User: The target is a YhcH/YjgK/YiaL family protein: MIYDTLNNLPNYLGMSDNLDAVIEFVMARDINNLPAGKTRIDGDKAVVTVSTVTPQTSDKALFQRRDDHLTLETDLEGSELFEVSLGELTPTRPADEAADLTVGTAGTSIAGMLCEGRFALYLAGEPYKSGLKAQGCGKLKKAVFSIELDEDEEAE

The starting nanobody, numbered sequentially rather than by an antibody scheme, is: EVQLVESGGGLVQPGGSLRLSCTTSTSSSNVKLSGWYRQAPGKQRELVASILSSGSKEYADSMKGRFTISRDNARNTVFLEMNNLTTEDTAVYYCNAYVRRSIGRVEQYWGQGTQVTVSS

The predicted pose of the binder on its target:
Amino acid sequence: MIYDTLNNLPNYLGMSDNLDAVIEFVMARDINNLPAGKTRIDGDKAVVTVSTVTPQTSDKALFQRRDDHLTLETDLEGSELFEVSLGELTPTRPADEAADLTVGTAGTSIAGMLCEGRFALYLAGEPYKSGLKAQGCGKLKKAVFSIELDEDEEAE
Amino acid sequence: EVQLVESGGGLVQPGGSLRLSCTTSTSSSNVKLSGWYRQAPGKQRELVASILSSGSKEYADSMKGRFTISRDNARNTVFLEMNNLTTEDTAVYYCNAYVRRSIGRVEQYWGQGTQVTVSS
């Protein structure tokens, strides 16, 4: 995972074209002004969803994994805890292929806090929990960027 | 030290056109994101257009269809073509670039600005 401040997003330019489009989008505007729901940044390749969620405790949350997307998350209001696994995810239900989503159990390897002005970038294949209850935070407003993996320029 | 040099500003009549240029002192391969901003007297600096190294572009809503951002990598230059200019486009126009300095370090640079004045 990558964990940094929003002001440091330009340091990650050049890693992928679809991530670059998200970085440009964030640098060009105040993301606090984004409407609730989905906004397309580059068709289906880069989409942001703004929502309000009730955080849950880690024991009630499942790890999530996406095999074909990067996920960039930032809190517009409130704070949350997150967990990342370096291990394998054991699915607890069939994968949702349309959403590129597998959920299940995994061993926690790292934990941290996300709040206003910070972002977490969860990599493809990386199990994580987000939106976890931080002390004194009962409501979150989040921006979640879904970022399609770039096509590999090397032929198979 | 990276330097950005703007040119092409000046006085133009309403309905006219200008082409602004911004030349960087570093290779275009190091420039990850370029943009044009403007600041009119008494207003905040606002984005006009930006262009990624991939060629992907963003425009402020009020500029769509009138302004075009482009780049010439061989000359380390970014252009802003401005058409159908009005007095509301009168401002100082600033070039901006995010330049890779080393692995994991991208830094932002600003030009000195070029004046665009639209009047009859």
């Amino acid at each position: 995972m990558i964990y940094d401040t929003l002001n440091n997003l330009p340091n990650y330019l050049g890693m992928s074209d679809n991530l670059d489009a998200v970085i440009e989008f964030v640098m060009a505007r105040d993301i606090n002004n984004l409407p609730a729901g989905k906004t397309r940044i580059d068709g289906d390749k880069a989409v942001v969803t703004v929502s309000t969620v009730t955080p849950q405790t880690s024991d009630k949350a499942l790890f999530q994994r996406r095999d074909d997307h990067l996920t960039l998350e930032t809190d517009l209001e409130g704070s949350e805890l997150f967990e990342v696994s370096l291990g394998e995810l054991t699915p607890t239900r069939p994968a949702d292929e349309a959403a590129d989503l597998t959920v299940g159990t995994a061993g926690t390897s790292i934990a941290g806090m996300l709040c206003e002005g910070r972002f977490a970038l969860y990599l493809a294949g990386e199990p994580y929990k987000s939106g976890l209850k931080a002390q004194g935070c009962g409501k979150l407003k989040k921006a979640v960027f879904s970022i399609e993996l770039d096509e590999d320029e090397e032929a198979e | 030290e990276v330097q950005l040099v703007e040119s092409g500003g000046g006085l133009v009549q309403p309905g006219g056109s200008l082409r602004l240029s911004c030349t960087t002192s570093t290779s275009s391969s190091n420039v990850k994101l370029s943009g044009w901003y403007r600041q009119a007297p008494g207003k905040q600096r606002e984005l006009v257009a930006s262009i990624l190294s991939s060629g992907s572009k963003e425009y402020a809503d009020s500029m769509k269809g009138r302004f075009t951002i482009s780049r010439d990598n061989a000359r380390n230059t970014v252009f802003l073509e401005m058409n159908n200019l009005t007095t509301e486009d009168t401002a100082v126009y600033y070039c901006n670039a995010y330049v890779r300095r080393s692995i994991g370090r991208v830094e932002q640079y600003w030009g000195q600005g070029t004046q665009v004045t639209v009047s009859s």

Reply: All structures and binding effects here are computed, and none has been tested experimentally.

User: In which direction does V106G, in the binder's CDR3, push binding?

Reply: V106 has no assignable contacts, since the starting design lacks a reliable placement on the target. Predicted binding moves downward, so the start remains the baseline. The glycine variant cannot be placed reliably either, leaving the drop unexplained.

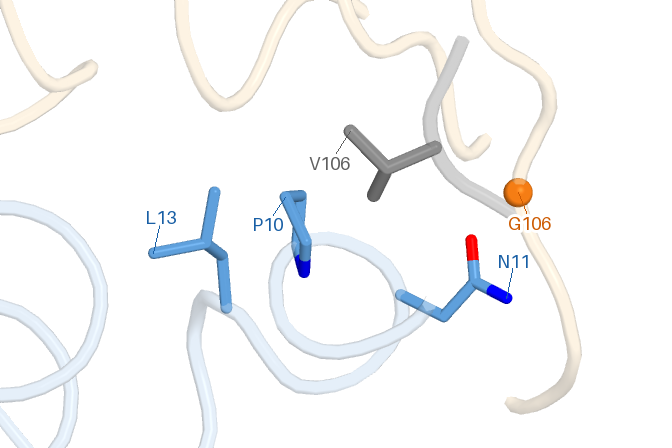
V106G is shown with the old side chain gray, the new residue orange, and target P10, N11 and L13 blue. Dashes in these pictures mark polar contacts in a single prediction; the text goes by what most predictions agree on, which may be fewer bonds.

User: Does pairing E58H in CDR2 with V106I reduce the binder's hold?

Reply: Neither original residue has dependable contacts. Yes, the predicted hold is reduced, and both edits are dropped. The binding position stays uncertain, and neither edit can be blamed individually.

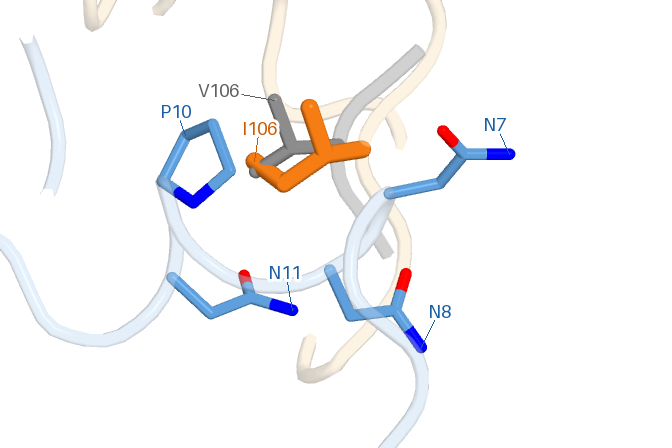
V106I appears with target N7, N8, P10 and N11, the old binder overlaid on the new pose.

User: Label L33N, in CDR1, as gain, loss or neutral.

Reply: What L33 touches is likewise uncertain. The edit is a predicted loss, so leucine stays. Trading a hydrophobic side chain for a polar amide yields no trustworthy complex from which to read a cause.

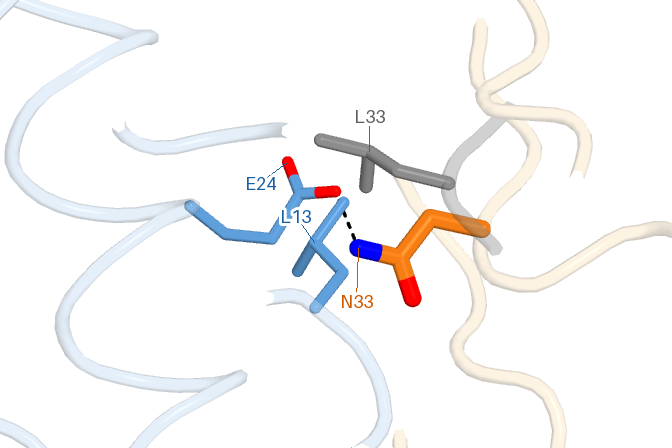
L33N is shown with target L13 and E24.

User: I'm deciding whether to order G104F, in CDR3. Does it bind better or worse than the baseline?

Reply: G104 has no established partner. Predicted binding is better, and this becomes the baseline. The binder now has a credible placement, with F104 grazing target N11. So slight a contact explains little, though replacing flexible glycine may steady the loop.

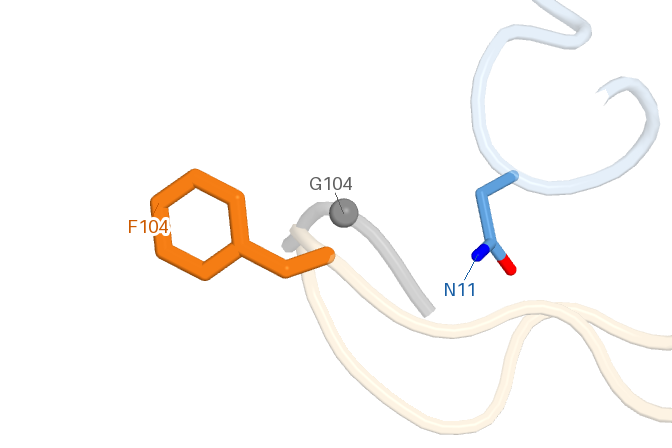
G104F is shown with target N11.

User: Does I51Q, in CDR2, give better affinity?

Reply: I51 only brushes target E24. No, predicted affinity is about equal, so isoleucine stays. Glutamine brushes E24 too, suggesting this side chain contributes little to the interface.

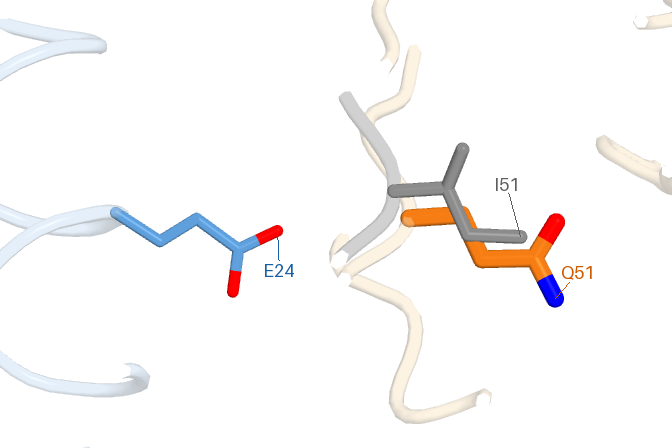
I51Q is shown with target E24.

User: Which way does L52H, next door, push binding?

Reply: L52 rests against target D20 and E24. Predicted binding moves sharply downward, and leucine is kept. With histidine, the binder has no convincing position. Its flat, polar ring may fit this stretch of target helix less well than branched leucine does.

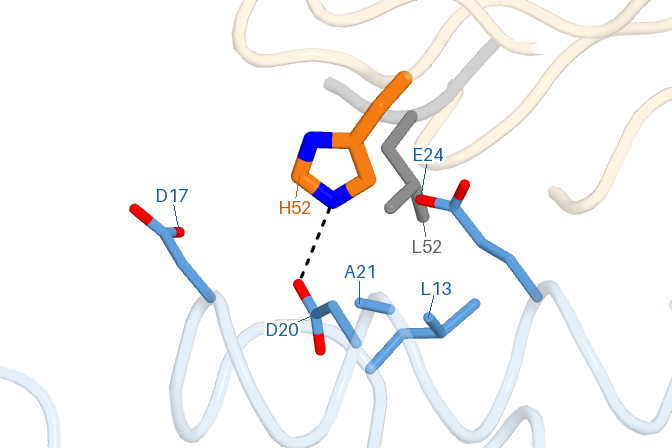
L52H is shown with target L13, D17, D20, A21 and E24.

User: This round combines K32M in CDR1 with R105L in CDR3. Is the hold reduced?

Reply: K32 lies against target L13, and R105 skims target N11. No, the predicted hold becomes firmer, and both edits enter the baseline. M32 and L105 keep those respective contacts, although binder R100 loses a hydrogen bond to the N11 backbone. Uncharged methionine plausibly suits hydrophobic L13, but the edits' contributions cannot be separated.

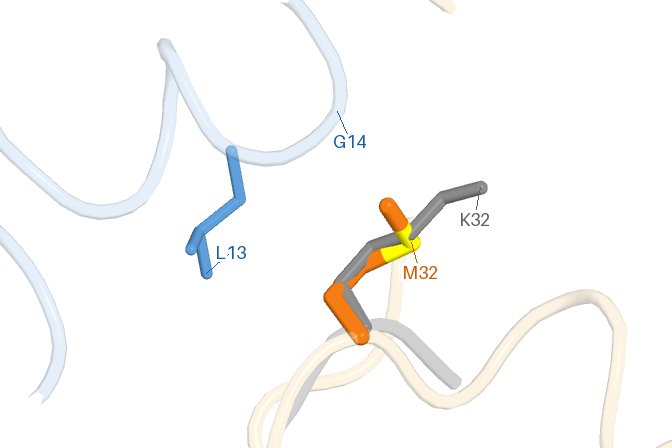
K32M is shown with target L13 and G14.

User: Is Y98E, in CDR3, a gain, a loss or neutral?

Reply: Y98 sits against target P10 and M27. This is a large predicted loss, so tyrosine stays. The variant no longer docks convincingly, probably because glutamate removes the ring and brings a charge to a nonpolar patch.

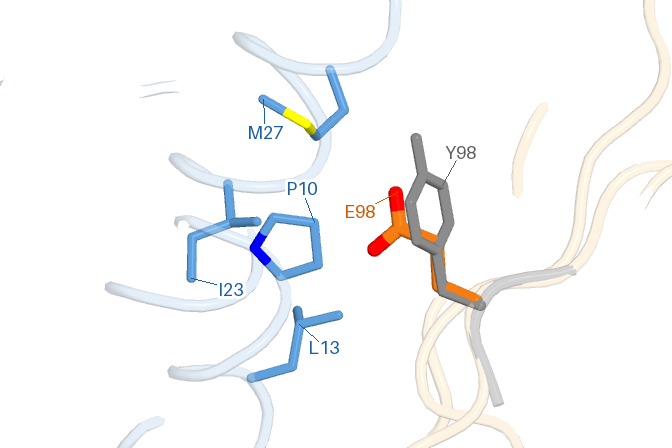
Y98E is overlaid on the earlier design's pose, with target P10, L13, I23 and M27.

User: Would S56A, in CDR2, bind better or worse if I order it?

Reply: S56 makes only glancing contact with target E24. Predicted binding is about the same, and the baseline stands. Alanine has no consistent target contact, so the serine hydroxyl appears dispensable.

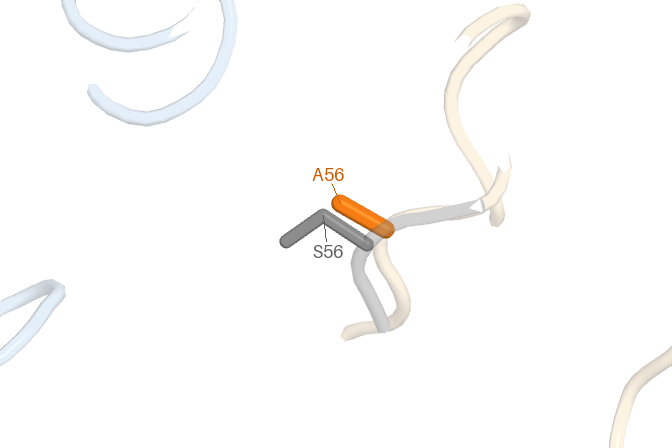
S56A is shown with no target residue near enough to draw.

User: Does Y98W give better affinity than the baseline?

Reply: The tyrosine ring covers target P10 and M27. No, predicted affinity is poorer, and the edit is discarded. Tryptophan reaches both residues too, so the contacts alone don't explain the decline. Its larger ring system may fit less comfortably.

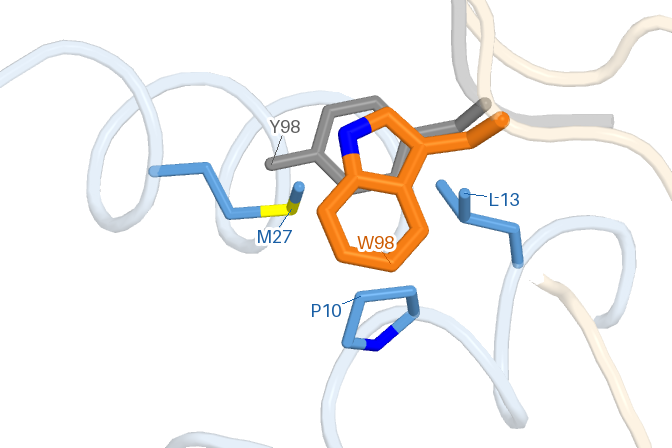
Y98W is shown with target P10, L13 and M27.

User: In which direction does S50K, in CDR2, move binding?

Reply: S50 nestles against target E24 and hydrogen-bonds to it. Predicted binding falls steeply, so the edit is rejected. No reliable complex emerges. Although lysine could in principle pair with glutamate, it is probably too long for the space serine occupies.

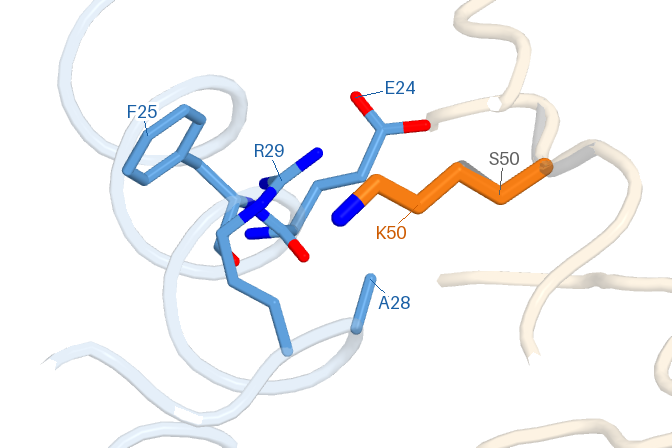
S50K is overlaid on the earlier design's pose, with target E24, F25, A28 and R29.

User: Does M32Y weaken the hold?

Reply: M32 leans on target L13. Yes, the predicted hold is greatly reduced, and methionine stays. Tyrosine contacts target L13 and G14, but binder Y98 loses its packing against target M27. The bulky ring may shift the binder, gaining one contact at the expense of a more useful one.

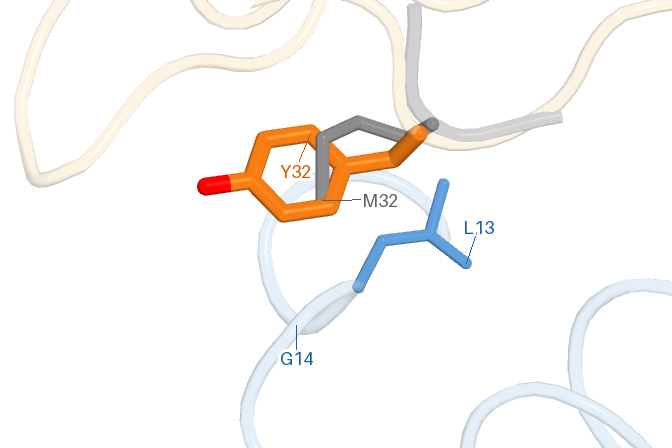
M32Y is shown with target L13 and G14.

User: Classify R100P, in CDR3, as gain, loss or neutral.

Reply: In this baseline, R100 hydrogen-bonds to the backbone of target L13. The prediction is a large loss, so arginine is retained. The variant's placement is uncertain. Proline cannot donate that hydrogen bond and may also distort the loop.

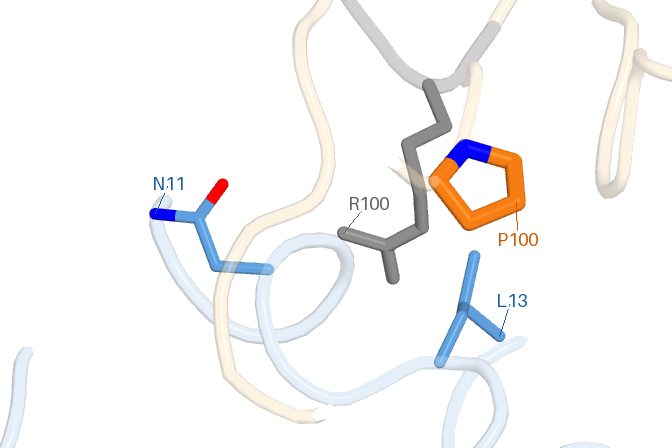
R100P is shown with target N11 and L13.

User: I'm considering ordering R100Y with L105V. Is binding better or worse?

Reply: R100 bonds to the target's L13 backbone, while L105 lightly touches target N11. Predicted binding is far worse, and neither edit is kept. Again there is no dependable complex. Losing arginine's bond would fit the proline result, but L105V may contribute.

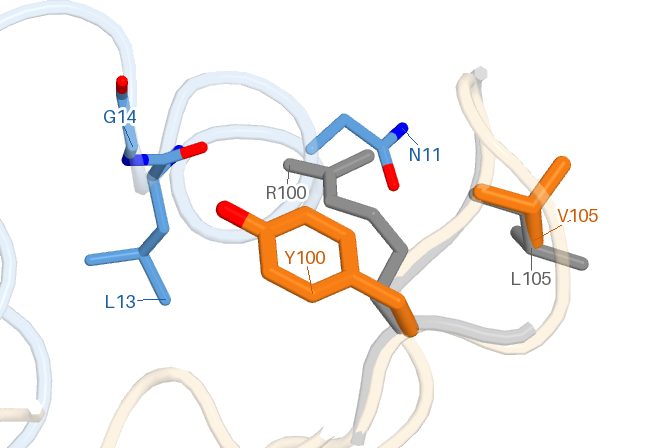
The R100Y, L105V variant is overlaid on the earlier design's pose, with target N11, L13 and G14.

User: Does Y98F improve affinity?

Reply: Y98 contacts target P10 and M27. No, predicted affinity is about equal, so the baseline keeps tyrosine. Phenylalanine preserves both contacts. Alongside the glutamate and tryptophan results, this suggests that a single aromatic ring matters more than the hydroxyl.

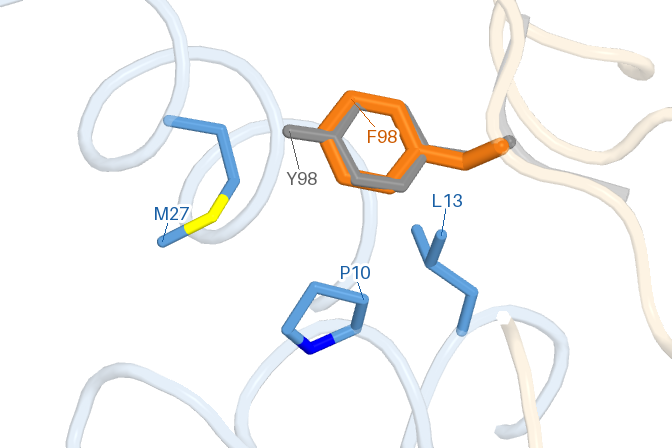
Y98F is shown with target P10, L13 and M27.

User: Where does E58D push binding?

Reply: E58 forms a salt bridge with target R29 while pressing against target E24, another negative charge. Predicted binding moves upward, and the edit joins the baseline. Aspartate retains all these interactions, so the contacts give no clear reason. Its shorter chain may balance attraction and repulsion better.

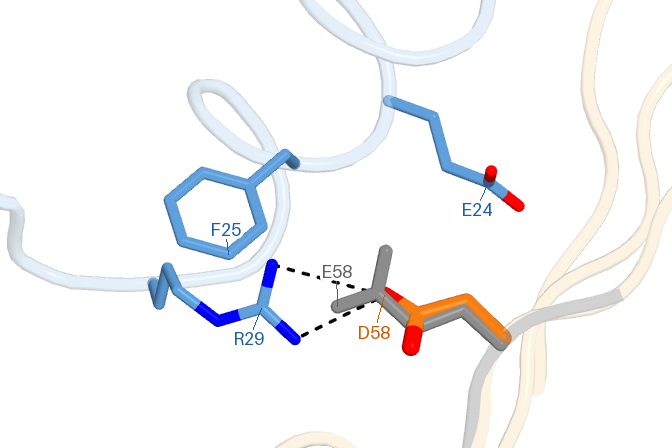
E58D is shown with target E24, F25 and R29.

User: Does S50N reduce the binder's hold?

Reply: S50 touches target E24 and shares a hydrogen bond with it. No, the predicted hold becomes much firmer, and the edit is carried forward. Asparagine makes the same kinds of contact. Its amide may meet the carboxylate with better geometry while remaining compact enough to fit where lysine apparently cannot.

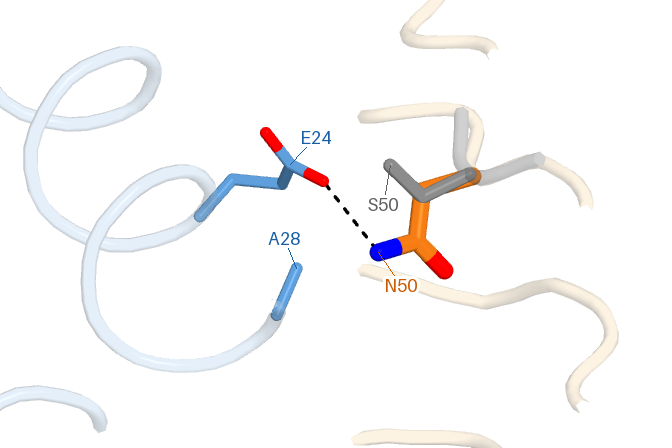
S50N is shown with target E24 and A28.

User: Which design is best overall?

Reply: The one carrying K32M, S50N, E58D, G104F and R105L. It has a confidently modeled interface and is predicted to bind far better than the start.

Its sequence is: EVQLVESGGGLVQPGGSLRLSCTTSTSSSNVMLSGWYRQAPGKQRELVANILSSGSKDYADSMKGRFTISRDNARNTVFLEMNNLTTEDTAVYYCNAYVRRSIFLVEQYWGQGTQVTVSS

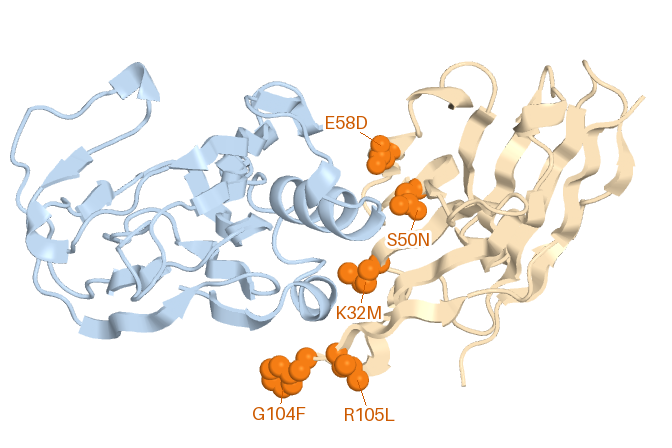
The final complex shows the target in pale blue, the binder in pale orange, and side chains that differ from the start as orange spheres.

User: What does this target want from a binder?

Reply: Around target E24, the predictions favor compact side chains. On the binder, that means asparagine at 50 to hydrogen-bond to E24, leucine at 52 against target D20, A21 and E24, and aspartate at 58 for a salt bridge to target R29. Binder L33 and framework L47 add packing against target E24 and A28, respectively.

Around target P10 to L13, they favor tyrosine or phenylalanine at binder position 98 against P10, and arginine at 100 for the L13 backbone. Binder V106 rests on P10 and N11 and bonds to N11 through its own backbone. Phenylalanine is preferred to glycine at 104, while M32, against L13, and L105 are supported as a pair.

The predictions disfavor extra bulk in the form of tyrosine at 32, lysine at 50 or tryptophan at 98. They also argue against glutamate at 98, glycine at 106, polar replacements for the leucines at 33 and 52, and giving up arginine at 100.